# Mutating a minibinder against a Vigna S-protein homolog

The binder covers two surfaces of its target, an S-protein homolog from Vigna: a helix with an oily face and charged flanks, and an exposed strand edge beside a loop.

Target sequence: MMDSISKMMRILCWLLILASELRRSESSDQFLPHSVAVKIANMLTLKQLTLHCRDKNHDLGIATINVGESFVFYVNPNFFLDKTLYYCRFIWKDANHRFDIYVQHRDHVCNNNVCSWQIFEKRPCDVSFGVLVRKCYVWPTNNTLSS

Starting binder, 65 residues: MIILLKKEIVAFWKPDPDDDDGGLKLYQIAVEVFVVFDENGEPEKLILEIRDKDGNLLYKKEEEL

Folding the sequences together gives this model.
């Protein structure tokens, strides 16, 4: 009984330590302390999500994630950029949607510098402020590629 | 039994020493955390793996519980 609780606490501590190590090796070299994380989670029904995100100058590459998995990238909106904008294409069987996943004037720093999105077949939803508040959008209607 | 607890693809930029335009090179890594359970259903080990976009293992760390 007590052994199981102790093991769960060690798992949580280990995950926290690993997050600290990853943060130290990846993002600690940014000269701005307020970069914003954009996290995109696949919430499709039993489908892989292929996504391709970019802004005007940077292509974040193509990534494919399974249900429950996430794609994460960072933006720096406080460098006097007039309008930081990232958009993604979201692709699954017979679907290809474009959505502006980060818009500086809409999103700012979200919740403590984390913008969290859940991708559903019908709608992309902003869940940055947790389960109490969810803001879902409408996919734009366009012709799409088939994959 | 091994169960995937978390997987994230993380994208970041670093200066590309081979790009004369002074541009950045994109990197994508997969960060995966697994838990290993013994035959009694108790967690016994945690595994962290970091791979590049081609699937090559870049880093692996294990922690016994």
């Amino acid at each position: 009984m007590m052994d199981s609780i102790s093991k769960m606490m060690r798992i949580l501590c280990w995950l926290l330590i690993l997050a600290s190590e990853l943060r130290r090796s990846e993002s600690s070299d940014q000269f701005l302390p307020h970069s914003v994380a954009v996290k995109i989670a696949n919430m499709l029904t039993l489908k892989q999500l292929t996504l391709h995100c970019r802004d005007k100058n940077h292509d974040l590459g193509i990534a494919t994630i399974n249900v429950g998995e996430s794609f994460v990238f960072y933006v720096n909106p406080n460098f006097f950029l007039d309008k930081t904008l990232y958009y993604c294409r979201f692709i699954w069987k017979d679907a290809n949607h474009r959505f502006d996943i980060y818009v500086q004037h809409r999103d700012h720093v979200c919740n403590n510098n984390v913008c969290s999105w859940q991708i559903f077949e019908k709608r992309p939803c902003d869940v940055s402020f947790g389960v109490l508040v969810r803001k879902c959008y409408v996919w734009p209607t366009n012709n799409t590629l088939s994959s | 039994m091994i169960i995937l607890l978390k997987k994230e693809i993380v994208a970041f930029w670093k200066p590309d020493p081979d790009d004369d335009d002074g541009g950045l090179k994109l990197y994508q890594i997969a960060v995966e955390v697994f838990v290993v359970f013994d035959e009694n259903g108790e967690p016994e080990k945690l595994i962290l793996e970091i791979r590049d976009k081609d699937g090559n293992l870049l880093y692996k760390k294990e922690e016994e519980l």

The binder's first strand pairs with the backbone of target Ser70 and Val72, while its other strands cover target Ile11, Trp14, Leu15 and Leu18 on the helix. All structures and binding effects here are computed, with nothing measured experimentally. Each candidate adds a mutation to the baseline, the best design so far.

## 1. What does Val31→Arg do?

It is predicted to strengthen binding greatly and enters the baseline. Valine, on the binder's second strand, only grazes target Leu22. Arginine rests against that leucine and forms a salt bridge with target Glu26, so its long stem and charged tip appear to suit this boundary between oily and acidic surface.

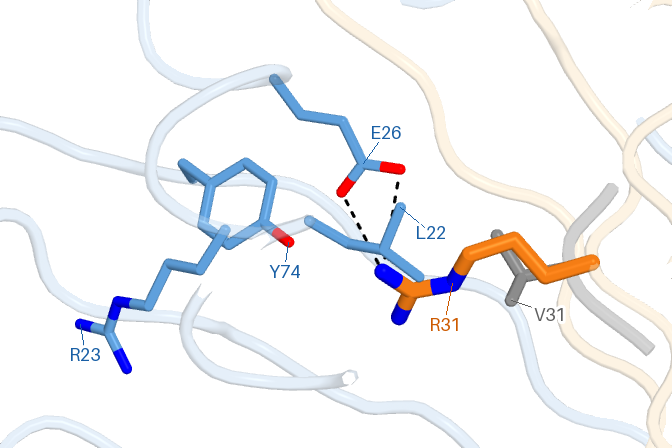
Val31→Arg, with the old side chain gray, the new one orange, and target Leu22, Arg23, Glu26 and Tyr74 blue. In every panel, a dashed line is a polar contact in that particular model; the text counts only contacts that most of the models share.

## 2. How does Arg31→Ile fare?

The calculation strongly disfavors it. Isoleucine still meets target Leu22 but cannot form the salt bridge to Glu26, and binder Val10 loses contact with target Glu26 and Val72. Hydrophobic contact alone seems a poor substitute, and arginine stays.

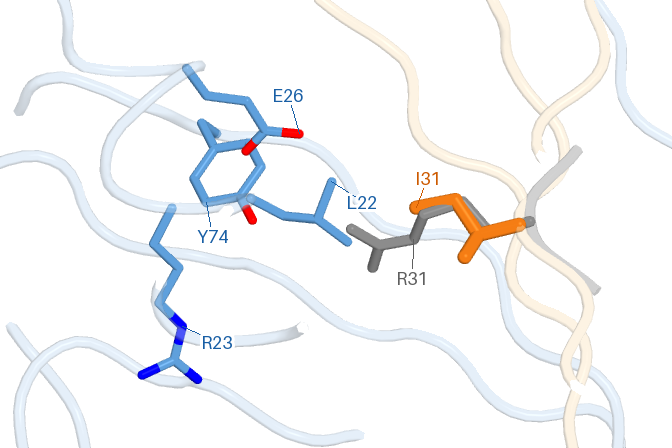
Arg31→Ile beside target Leu22, Arg23, Glu26 and Tyr74.

## 3. What follows from Lys7→Asn?

This mutation is predicted to be very damaging. Binder Lys7, on the first strand, lies against target Glu69 and shares a backbone hydrogen bond with target Ser70. With asparagine, no reliable binding arrangement emerges. Losing a long, positive side chain beside an acid may be responsible.

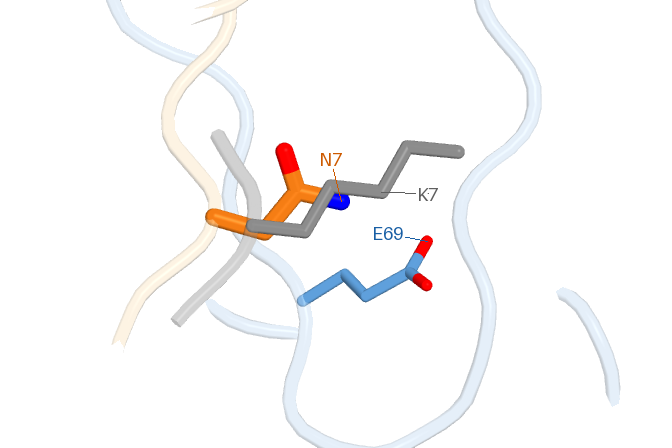
Lys7→Asn near target Glu69, with the candidate laid onto the baseline's pose.

## 4. What is the effect of Val33→Glu?

Binding is predicted to weaken. Valine on the second strand contacts target Leu15, whereas glutamate merely brushes target Leu22 in a shifted pose. The binder's first few residues gain helix contacts, but binder Trp13 loses its hydrogen bond to target Asp59. A charge probably fits this oily patch badly.

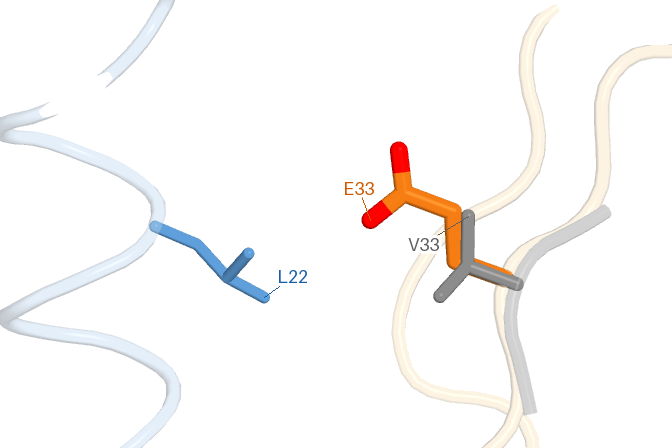
Val33→Glu near target Leu22, with the old binder laid onto the new pose.

## 5. How does Pro43→Met compare?

It is predicted to be tolerated, with no clear gain, so proline stays. Either residue in this binder loop touches target Ile11 and hydrogen-bonds through its backbone to target Lys7. Proline's additional packing against that lysine appears dispensable.

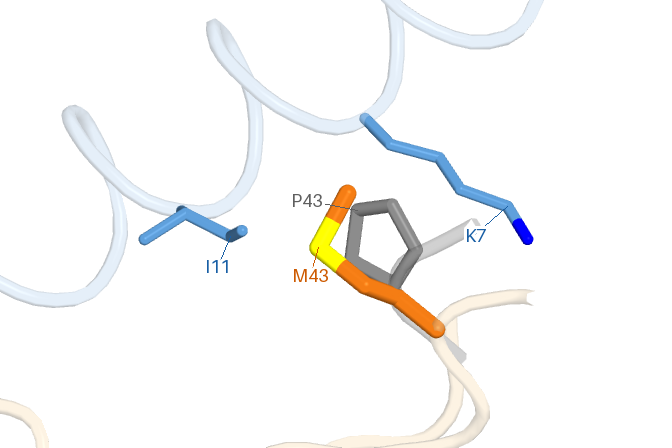
Pro43→Met beside target Lys7 and Ile11.

## 6. What happens with Lys7→Tyr?

The mutation is predicted to be very harmful. Lysine's contacts with target Glu69 and Ser70 give way to a complex that cannot be placed with confidence. A large aromatic thus fares like the small asparagine, suggesting that lysine's charge or flexibility matters.

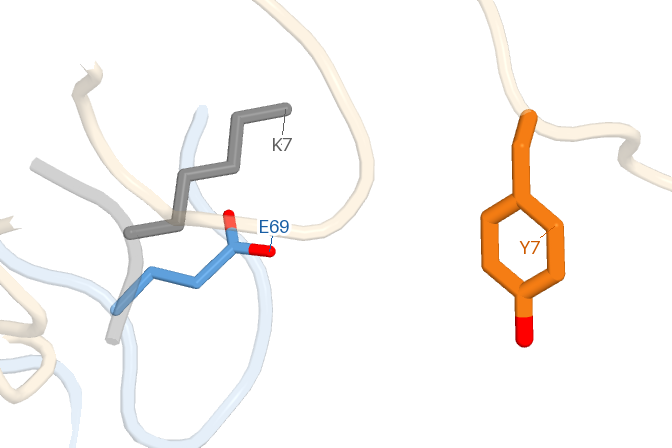
Lys7→Tyr near target Glu69, with the candidate laid onto the baseline's pose.

## 7. What does Ala11→Ile change?

It is predicted to weaken binding greatly. Alanine on the first strand nestles against target Leu60 and Phe71 while its backbone pairs with target Val72. The isoleucine candidate has no dependable pose, plausibly because a branched side chain crowds the paired strands.

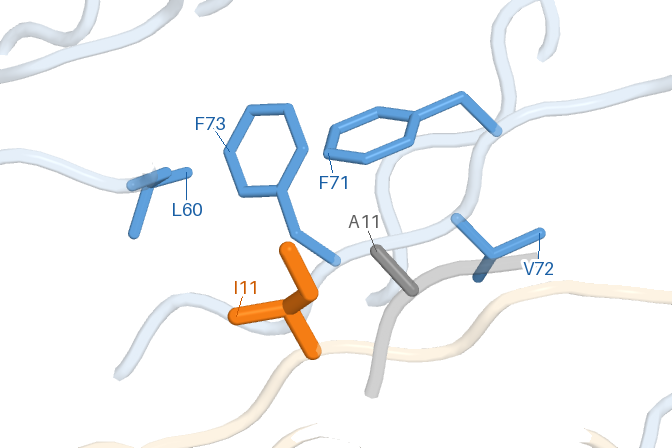
Ala11→Ile among target Leu60, Phe71, Val72 and Phe73.

## 8. How does Glu63→Tyr turn out?

This candidate is disfavored by the calculation. In the baseline, this fourth-strand glutamate contacts target Trp14 and forms a salt bridge with Arg10. Tyrosine keeps Trp14 and adds target Leu18 but gives up the bridge. The first strand also loses contacts with target Ser25 and Glu26, which may offset the added packing.

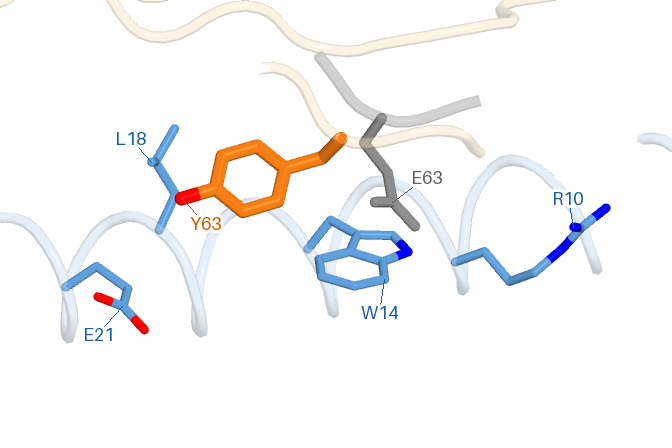
Glu63→Tyr beside target Arg10, Trp14, Leu18 and Glu21.

## 9. What comes of Glu63→Val?

Valine is predicted to be highly damaging. It retains contact with target Trp14, but neither bridges to Arg10 nor reaches Leu18 as tyrosine does. Binder Lys14 also loses its hydrogen bonds to target Ser25 and Ser27, so the cost may be spread across the interface.

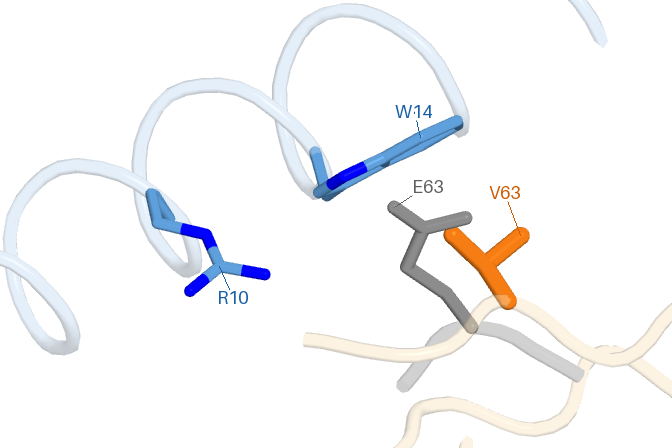
Glu63→Val beside target Arg10 and Trp14.

## 10. What does Ala30→Thr do?

It is predicted to be harmful. Neither residue at this second-strand position keeps a steady hold on the target, so direct contacts do not explain the result. Binder Val10, Ala11 and Phe12 all lose contacts, hinting that the larger side chain disturbs the neighbouring strand.

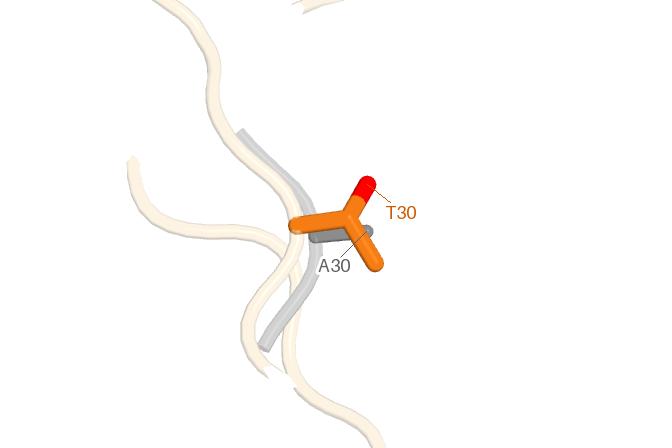
Ala30→Thr, with no target residue close enough to be drawn.

## 11. How does Glu63→Lys fare?

The charge reversal is predicted to be harmless, though it is not carried forward. Contacts with target Arg10 and Trp14 give way to a glancing touch on Glu21, and the pose shifts. The salt bridge therefore seems inessential, and its loss alone cannot account for the tyrosine and valine results.

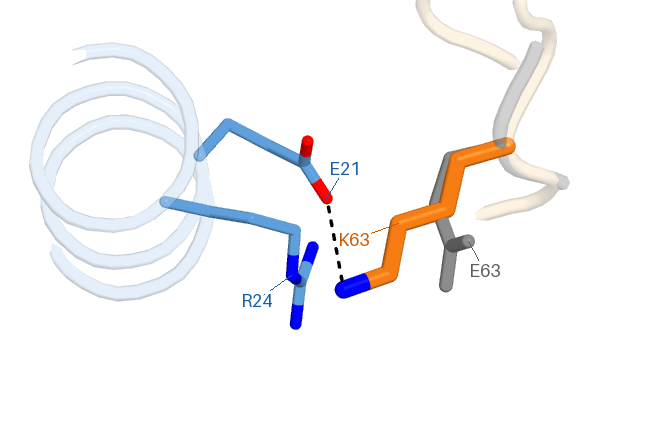
Glu63→Lys near target Glu21 and Arg24, with the old binder laid onto the new pose.

## 12. What is the effect of Trp13→Tyr?

Tyrosine is predicted to be advantageous and joins Arg31 in the baseline. Both aromatics reach from the first strand to target His58 and Asp59, hydrogen-bonding to the latter's backbone. Tyrosine also contacts target Leu60, although binder Ala11 ceases to. The smaller ring may fit this loop more closely.

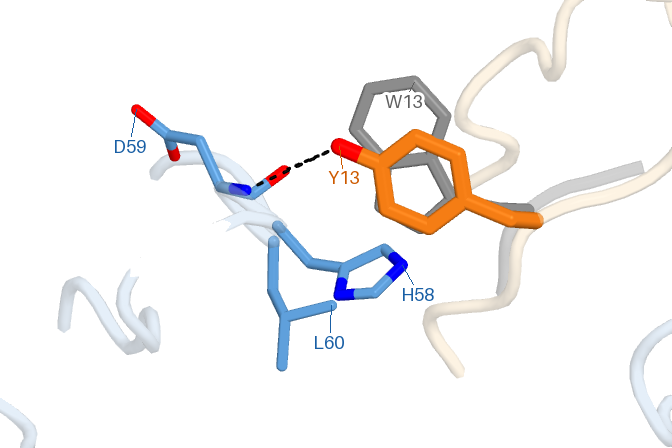
Trp13→Tyr beside target His58, Asp59 and Leu60.

## 13. What happens with Arg31→Met?

The calculation disfavors it. Methionine preserves contact with target Leu22 but loses both the packing and the salt bridge at Glu26. The bridge between binder Lys61 and target Glu21 also disappears. Methionine seems to mimic arginine's stem without replacing its tip.

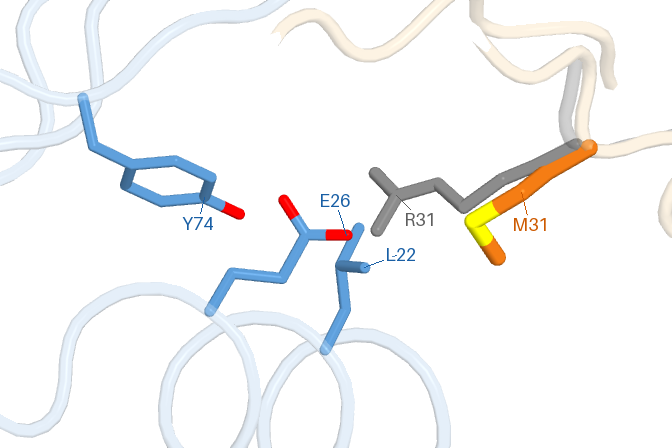
Arg31→Met beside target Leu22, Glu26 and Tyr74.

## 14. What follows from Phe12→His?

Binding is predicted to weaken sharply. Phenylalanine on the first strand leans on target Glu26, while histidine only skims target Gln30. Nearby binder Ile9, Val10 and Lys14 lose contacts too. The larger, less polar ring may help seat this whole stretch.

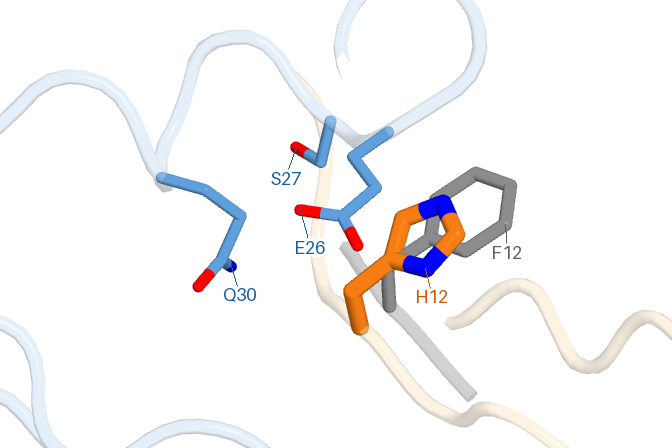
Phe12→His beside target Glu26, Ser27 and Gln30.

## 15. How does Pro15→Asn compare?

It is predicted to be neutral, and the baseline keeps proline. Neither residue at this first-strand position makes a lasting target contact, which is consistent with the lack of change.

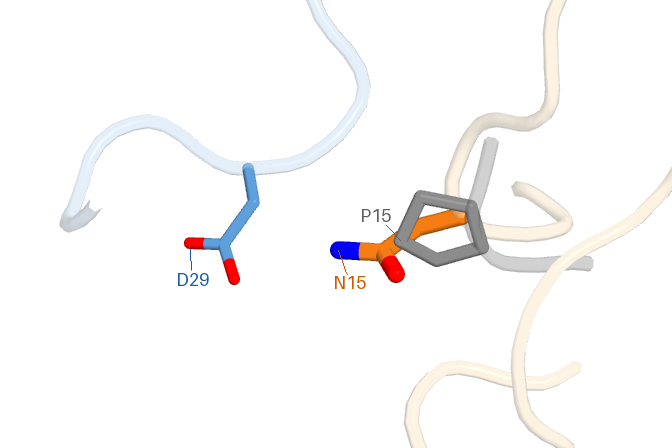
Pro15→Asn near target Asp29.

## 16. What does Arg31→Lys change?

Lysine is strongly disfavored by the calculation. It keeps the positive charge and the contact with target Leu22, yet no longer engages Glu26. Arginine's longer reach and broad hydrogen-bonding tip probably make that bridge possible. The contacts do not explain why lysine costs more than methionine.

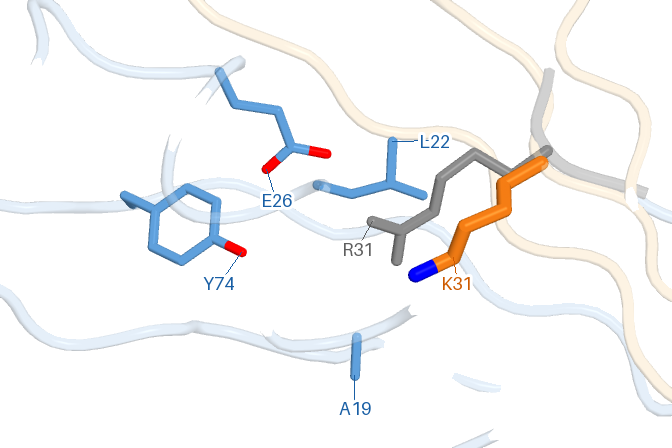
Arg31→Lys beside target Ala19, Leu22, Glu26 and Tyr74.

## Which design comes out best?

Candidate 12, carrying Val31→Arg and Trp13→Tyr, is predicted to bind far better than the starting design, and its interface is modelled with confidence.

Final sequence: MIILLKKEIVAFYKPDPDDDDGGLKLYQIAREVFVVFDENGEPEKLILEIRDKDGNLLYKKEEEL

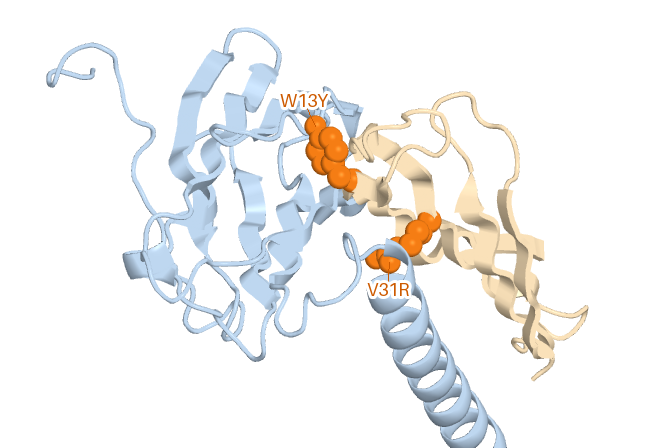
The whole final complex, with the target pale blue, the binder pale orange and the side chains of binder Tyr13 and Arg31 as orange spheres.

## What does this target want from a binder?

The predictions favor a binder that pairs with the target's strand edge while covering its helix. Binder positions 7, 9 and 11 supply the backbone hydrogen bonds, with lysine preferred at 7, beside target Glu69, and small alanine at 11, against target Phe71. Phenylalanine is favored over histidine at 12, and tyrosine over tryptophan at 13, facing the target loop from His58 to Leu60.

Along the helix, hydrophobic binder Val33, Leu46, Leu48 and Leu65 cover the oily face, though only position 33 is tested. The largest predicted gain comes from arginine at 31, the only residue tried there that engages both target Leu22 and Glu26.

The calculations argue against replacing that arginine, even with lysine, and against asparagine or tyrosine at binder position 7, branched bulk at 11 or 30, an acid at 33, and valine or tyrosine at 63. They leave room for asparagine at 15, methionine at 43 and lysine at 63.